Biochemist: The target is an ArsR family transcriptional regulator from Alphaproteobacteria.

Target sequence: MRQAVTQEELEEAAGMFAALADPARLKILLRLGPGEMSVSDLTDALGEKLTTVSARLKVLYGARLVGRMRRGKQVFYHLADDHVMALVASAVDHACEDH

Starting minibinder: SLSRARELFEEFLRAARRGDFRRALRPFLEFLDEYQDIRRAGDLSDDERRELRRLLRAVRRDMSDYRRRNPEAFRDEDFFFDYQSFINDQLADD

Co-folded model of the target and the binder:
């Protein structure tokens, strides 16, 4: 990071990390690693309430960590790009290195 | 329970008929949570499953009608699409 990073860019990056600072949101991102999932499949895989999962997805979407697409009458979520998975995996791997 | 789901449906319906979206939202969301609890418990008779699906269809219909009449209430937020997507998925399998 030796380029001239603007204050706006620092705040955007900090916002992304703030959105990641929650185990439940990290779990969603890990679940999306293999590919896109419908909202219904996500809630089933997580065993969580739809309203809770939707609220978490809203935070992740606002932080640009996930995207979504509409297919007919369903909504599917996916990681925003390959860098999001790498970021989450690095953090999780570091936390688990005591094994 | 099914009786709790019926109560929430009636509360939702009442608020929606008055055009009061803010009052309709809470019972709508609580109904979906109760629906998930009932479905995950997995001990429904065929008649109870049929009734639960009937309630879910009614919620979908009334929400669609309400959204059509009150487009401002959704504020262009995508979170209602999450709920619609869930309901459509639940009803597509049967």
């Amino acid at each position: 990071m030796r380029q001239a990073v603007t204050q706006e860019e620092l705040e955007e990056a900090a916002g992304m990390f703030a959105a990641l600072a929650d185990p439940a949101r990290l779990k969603i991102l890990l679940r999306l690693g293999p590919g896109e999932m419908s909202v219904s499949d996500l809630t089933d895989a997580l065993g969580e309430k739809l309203t809770t999962v939707s609220a978490r997805l809203k935070v992740l979407y606002g932080a640009r960590l996930v995207g979504r697409m509409r297919r007919g009458k369903q909504v599917f979520y996916h990681l925003a790009d390959d860098h999001v998975m790498a970021l989450v995996a690095s953090a999780v791997d570091h936390a688990c290195e005591d094994h | 329970s099914l009786s709790r789901a019926r109560e929430l449906f009636e509360e939702f319906l009442r608020a929606a008929r008055r055009g009061d979206f803010r009052r309709a939202l809470r019972p709508f969301l609580e109904f979906l949570d109760e629906y998930q609890d009932i479905r995950r418990a997995g001990d429904l008779s065929d008649d109870e499953r049929r009734e639960l699906r009937r309630l879910l269809r009614a919620v979908r219909r009334d929400m669609s009608d309400y959204r059509r009449r009150n487009p401002e209430a959704f504020r262009d937020e995508d979170f209602f699409f999450d709920y619609q997507s869930f309901i459509n998925d639940q009803l597509a399998d049967d």

Structural biologist: Every structure and outcome here is predicted, and none is measured.

Biochemist: What does S85E/F86R do to the binder?

Structural biologist: The modelled interaction gets much weaker. In the starting binder's helix 4, S85 hydrogen-bonds to the backbone of target V75, and F86 rests against target S40 and L50. The mutant cannot be placed reliably, which suggests that a long, charged side chain suits at least one site poorly.

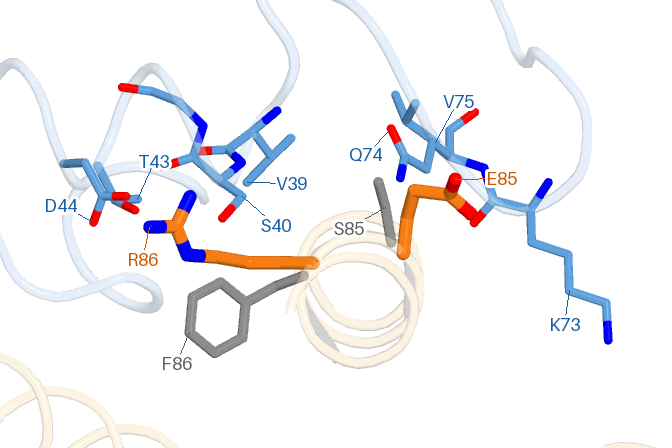
S85E/F86R overlaid on the earlier pose near target S40, Q74 and V75, with old side chains gray, new ones orange and target residues blue. Here and below, any dashes link polar atoms that lie close in one sampled model; the text goes by what most predictions agree on, which may be fewer bonds.

Biochemist: And D33K/R40Y?

Structural biologist: This also weakens the modelled interaction greatly. In binder helix 2, D33 hydrogen-bonds to target T51 beside K49, and R40 bonds to the backbone of target T43 and E48. No dependable pose emerges. Repulsion from target K49 or lost hydrogen bonds could be responsible.

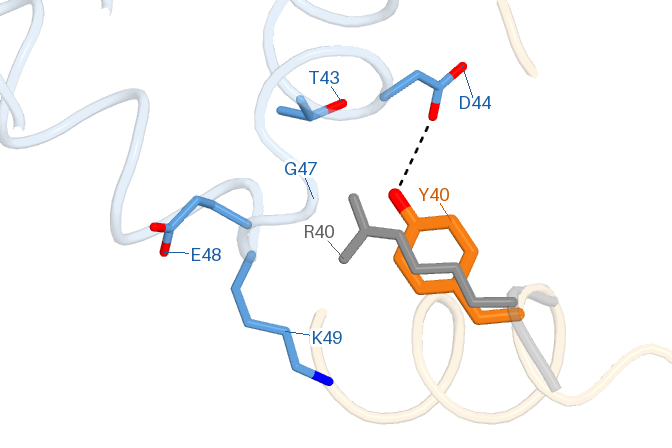
R40Y near target T43, G47 and E48.

Biochemist: How does F86W/N88D fare?

Structural biologist: Predicted strength stays about the same. Tryptophan keeps the contacts with target S40 and L50, so a larger ring seems to fit. Binder D88 still touches target K73 but loses the backbone hydrogen bond. The starting design stays.

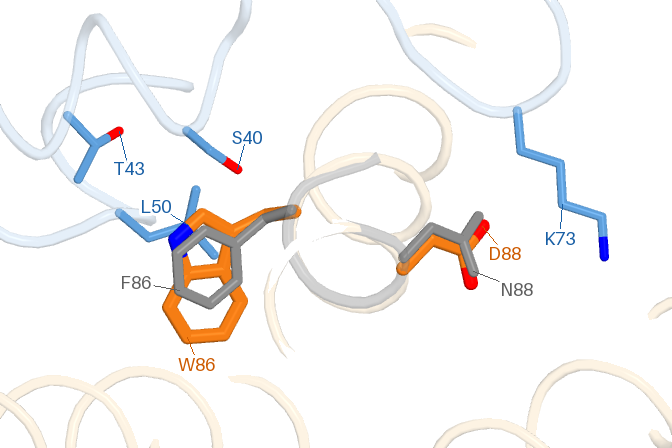
F86W/N88D with target S40, L50 and K73.

Biochemist: What about F81K/S85T/F86V?

Structural biologist: The modelled interaction is far weaker, with no trustworthy pose. Binder F81 lies against target R70, which might repel lysine. Threonine may crowd target Q74 and V75, and valine may cover target L50 less well than a ring. These effects can't be separated.

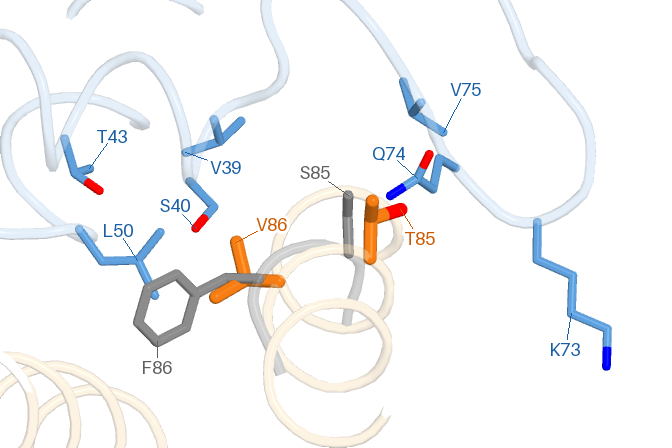
S85T/F86V with target S40, L50, Q74 and V75.

Biochemist: What happens with R39K/F79L?

Structural biologist: The modelled interaction hardly changes, and neither mutation is kept. Lysine loses binder R39's salt bridge to target D44, so that bridge appears dispensable here. In the binder's loop, F79 only grazes target S54 and K58, and leucine grazes just S54.

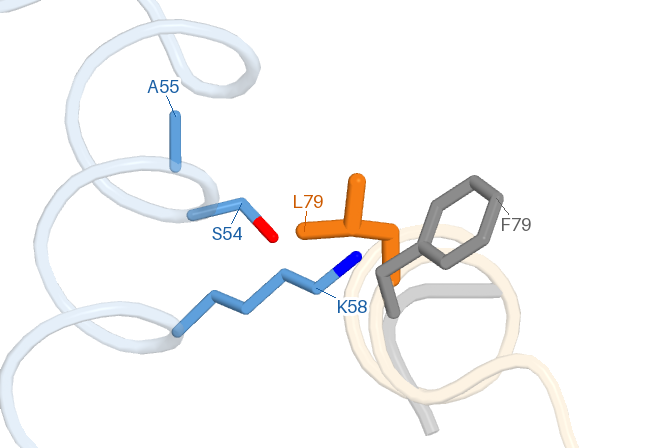
F79L near target S54 and K58.

Biochemist: And E72R/F81E?

Structural biologist: The modelled interaction gets stronger, making this the best design so far. Binder E81 still lies against target R70 and adds a salt bridge to it, while binder D82 gains one to target R68. Loop position 72 makes no lasting contact before or after. Matching the target's arginines with acid is the likely gain, though F81E isn't tested alone.

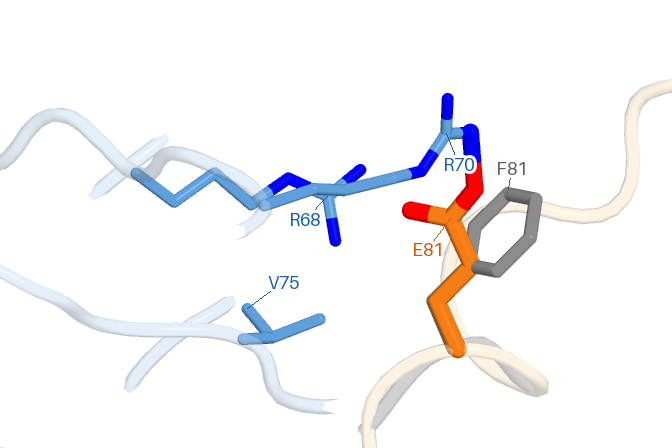
F81E beside target R68 and R70.

Biochemist: On that background, what does D37I/E81D do?

Structural biologist: It leaves predicted strength roughly level and isn't adopted. The shorter D81 keeps the salt bridge to target R70 without lying against it, suggesting that charge matters more than length. In binder helix 2, I37 loses only a glancing contact with target K49.

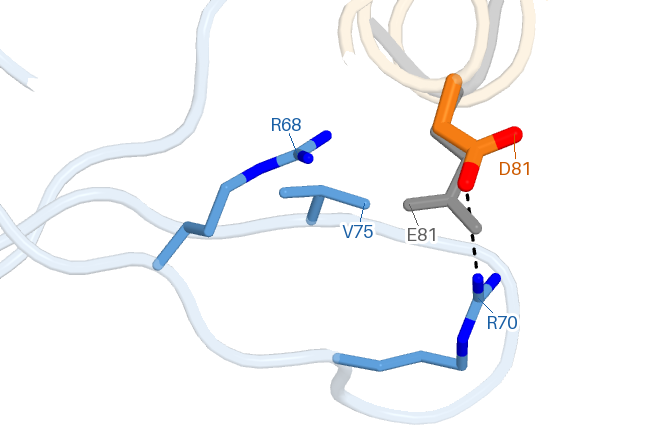
E81D beside target R68 and R70.

Biochemist: How about D78W/S85F?

Structural biologist: A much weaker modelled interaction results. In the binder's loop, W78 reaches target K58 and Y61 but gives up the salt bridge and backbone hydrogen bond to target R68. Binder F85 spreads onto target R70 and K73 but loses the bond to target V75. The added surface apparently fails to replace those polar contacts.

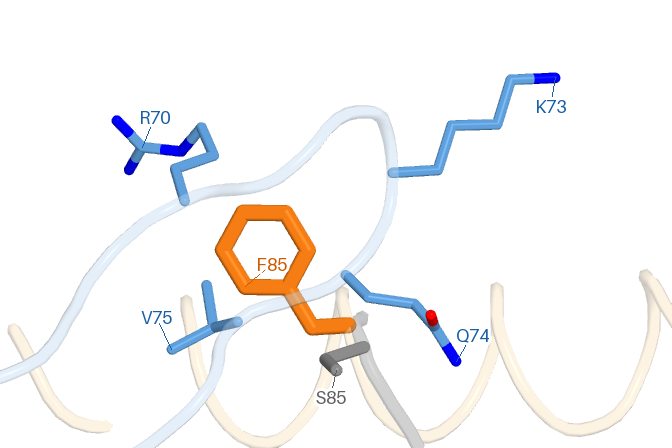
S85F among target R70, K73, Q74 and V75.

Biochemist: And S85F/N88Q?

Structural biologist: Again the modelled interaction weakens sharply. Binder F85 loses the hydrogen bond to target V75, and Q88 loses the one to target K73. Both mutants containing S85F fare badly, which casts suspicion on it, although each carries another mutation.

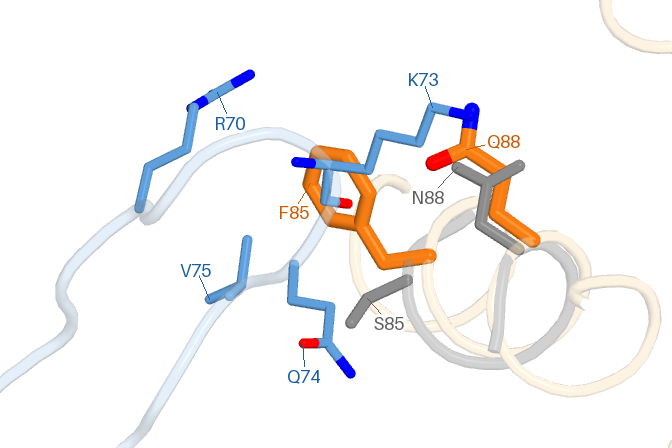
S85F/N88Q with target K73, Q74 and V75.

Biochemist: What comes of D78A/F86W/N88I?

Structural biologist: There is no real change in predicted strength, so these aren't carried forward. Binder A78 loses the salt bridge to target R68 but keeps its backbone bond, W86 still covers target S40 and L50, and I88 touches target K73 without a hydrogen bond. Neither lost interaction looks essential, which points further toward S85F in the preceding losses.

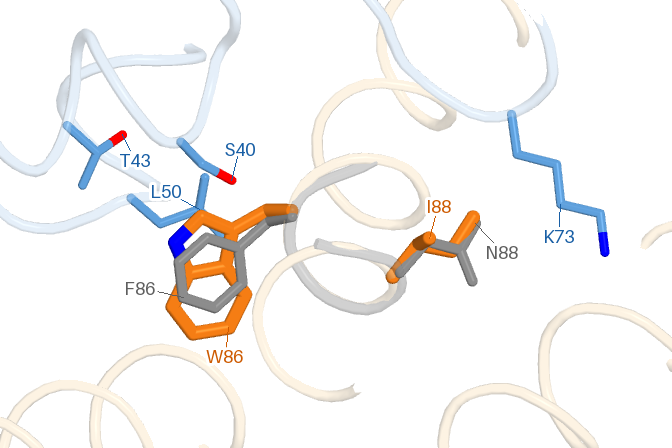
F86W/N88I with target S40, L50 and K73.

Biochemist: What does P27A/R40K do?

Structural biologist: It strengthens the modelled interaction and becomes the best design so far. Binder K40 drops arginine's bonds to the target backbone, while binder Q36 gains one to target E48 and binder D37 forms a salt bridge with target K49. Position 27 has no steady contact, but removing proline may stabilize helix 2. The contacts don't settle which mutation helps.

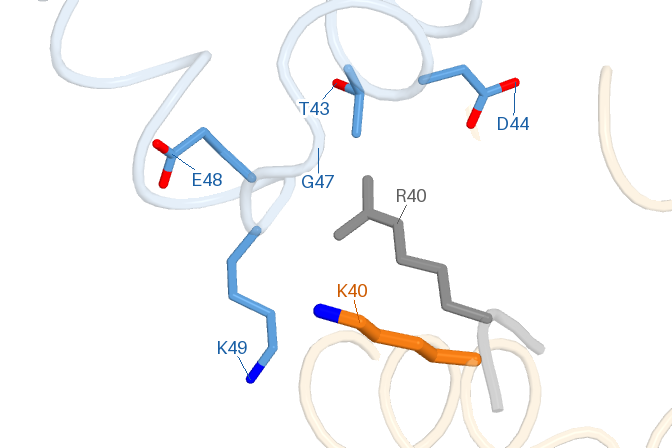
R40K near target T43, E48 and K49.

Biochemist: From there, what about D82Q/S85L/F86L?

Structural biologist: The modelled interaction becomes far weaker, and the binder's placement is uncertain. In helix 4, binder D82 hydrogen-bonds to target S54 and Y77 and pairs with target R68. Glutamine removes that charge, while the leucines replace the small serine and the aromatic ring. Any of these could contribute.

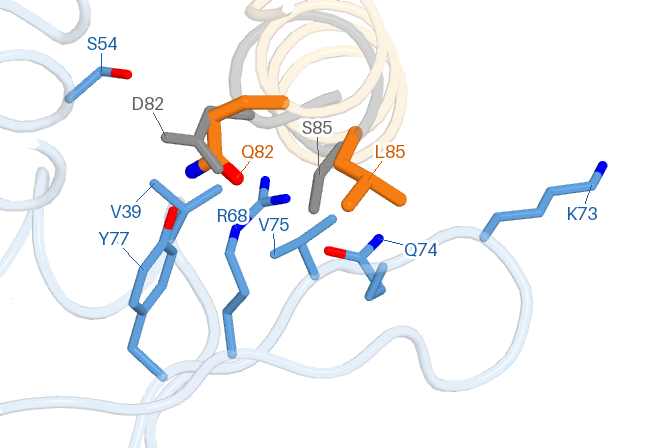
D82Q/S85L overlaid on the earlier pose near target S54, R68, V75 and Y77.

Biochemist: And F79A/F86H?

Structural biologist: Predicted binding is much weaker. In the best design so far, binder F79 nestles against target K58, Y61, R68 and Y77, and alanine loses those contacts. Binder H86 hydrogen-bonds to target S40 and still touches L50, but binder D33 loses its bond to target T51. Reduced hydrophobic surface at either mutated site is a plausible cause.

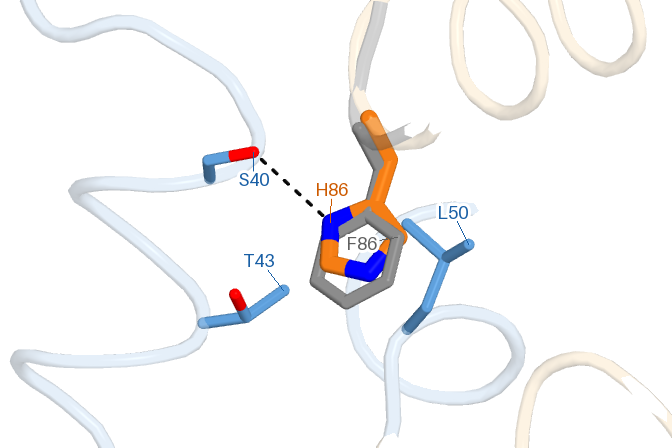
F86H with target S40, T43 and L50.

Biochemist: How does Q36M/F79H/E81M compare?

Structural biologist: The modelled interaction gets weaker. Binder M36 touches target L50 but loses glutamine's bonds to the target backbone, and H79 retains only target K58. Binder M81 trades the salt bridge to target R70 for contact with V75, and binder D82 loses its bridge to target R68. Poorer charge pairing and loop packing may both matter.

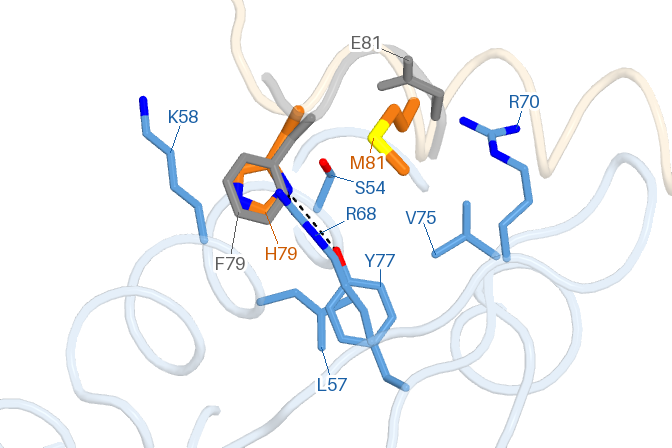
F79H/E81M with target K58, R68, R70 and V75.

Biochemist: What about L29M/Q36D/F79L?

Structural biologist: This mutant is also predicted to interact more weakly. In binder helix 2, M29 keeps the contact with target T51, but D36 loses the backbone bonds and brings negative charge near target D44. Binder L79 touches target S54 and K58 while losing Y61, R68 and Y77. Leucine seems harmless earlier, when F79 is scarcely engaged, so any cost probably depends on how the loop sits.

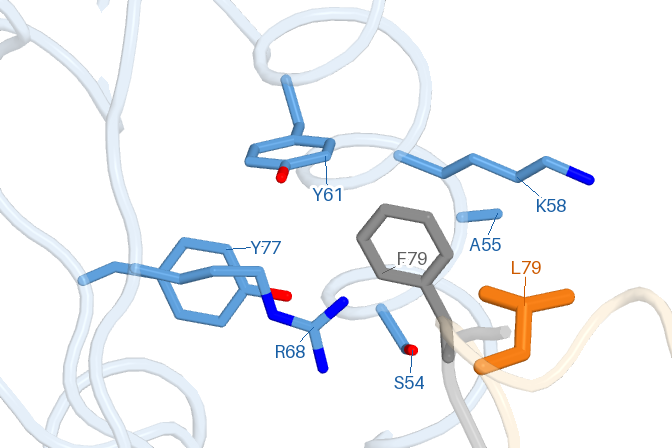
F79L with target S54, K58, Y61, R68 and Y77.

Biochemist: And L32E/S85E?

Structural biologist: The modelled interaction weakens drastically, leaving no credible pose. Binder L32, in helix 2, brushes target L50, and S85 sits against target Q74 and V75. A charge beside that leucine may be costly, and glutamate may be too large for the serine's site.

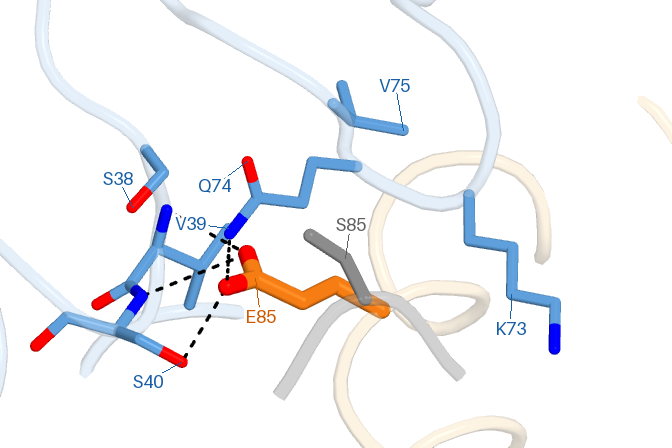
S85E near target K73, Q74 and V75.

Biochemist: What happens with Q36V/K40R/N88Y?

Structural biologist: The modelled interaction grows stronger, and this is now the best design so far. Binder V36 gives up glutamine's hydrogen bonds, but the restored R40 bonds to the backbone of target T43 and E48, and binder D33 gains bonds to that of target L50 and T51. Binder Y88 lies along target K73 and Q74 without asparagine's hydrogen bond. The gain could come from helix 2's seating, the tyrosine, or both.

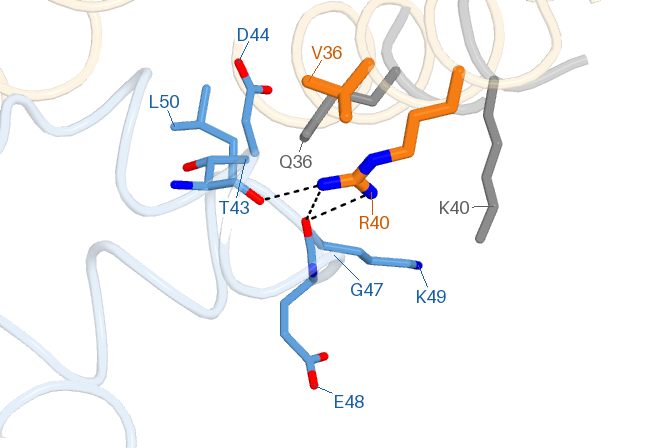
Q36V/K40R with target T43, G47, E48 and L50.

Biochemist: And E81N/Y83A/F86P?

Structural biologist: That makes the modelled interaction much weaker, with no reliable placement. Asparagine removes the charge pairing binder E81 with target R68 and R70, and alanine removes the ring lying on target L50, T51 and S54. Proline takes away another ring and probably distorts helix 4.

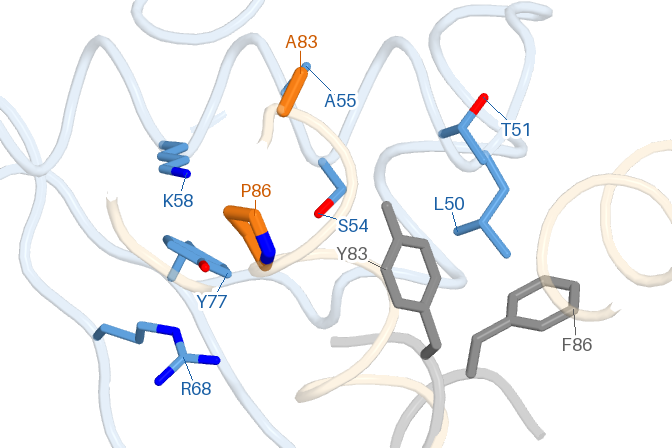
Y83A/F86P overlaid on the earlier pose near target L50, T51 and S54.

Biochemist: Which design is best overall?

Structural biologist: The one carrying P27A/Q36V/E72R/F81E/N88Y, with position 40 back to arginine. Its modelled interaction is far stronger than the starting design's, and its interface is predicted with confidence.

Final sequence: SLSRARELFEEFLRAARRGDFRRALRAFLEFLDEYVDIRRAGDLSDDERRELRRLLRAVRRDMSDYRRRNPRAFRDEDFFEDYQSFIYDQLADD

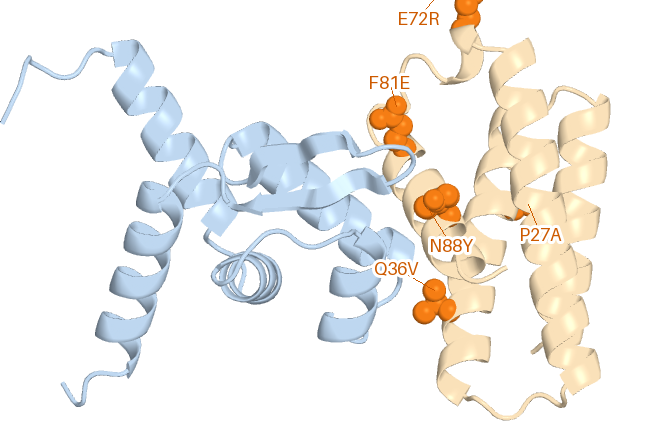
The final complex, with the target pale blue, the binder pale orange and side chains that differ from the start as orange spheres.

Biochemist: So what does this target want from a binder?

Structural biologist: The predictions favor a helix 4 with acids at 81 and 82 facing target R68 and R70, a small serine at 85 bonding to the backbone of target V75, and aromatic rings at 83 and 86 over target L50. Either phenylalanine or tryptophan seems to serve at 86. Binder position 88 is more permissive, and the loop's F79 offers a ring to target K58 and Y61.

In helix 2, they favor leucines at 29 and 32 against target T51 and L50, D33 bonding to target T51, and a donor to the backbone around target E48, supplied by binder R40 or Q36.

They disfavor larger residues at 85, loss of the large hydrophobic ring at 86, removal of the acids at 81 and 82, and new acids at 32 or 36. Because the mutations come in groups, each of these preferences remains an inference.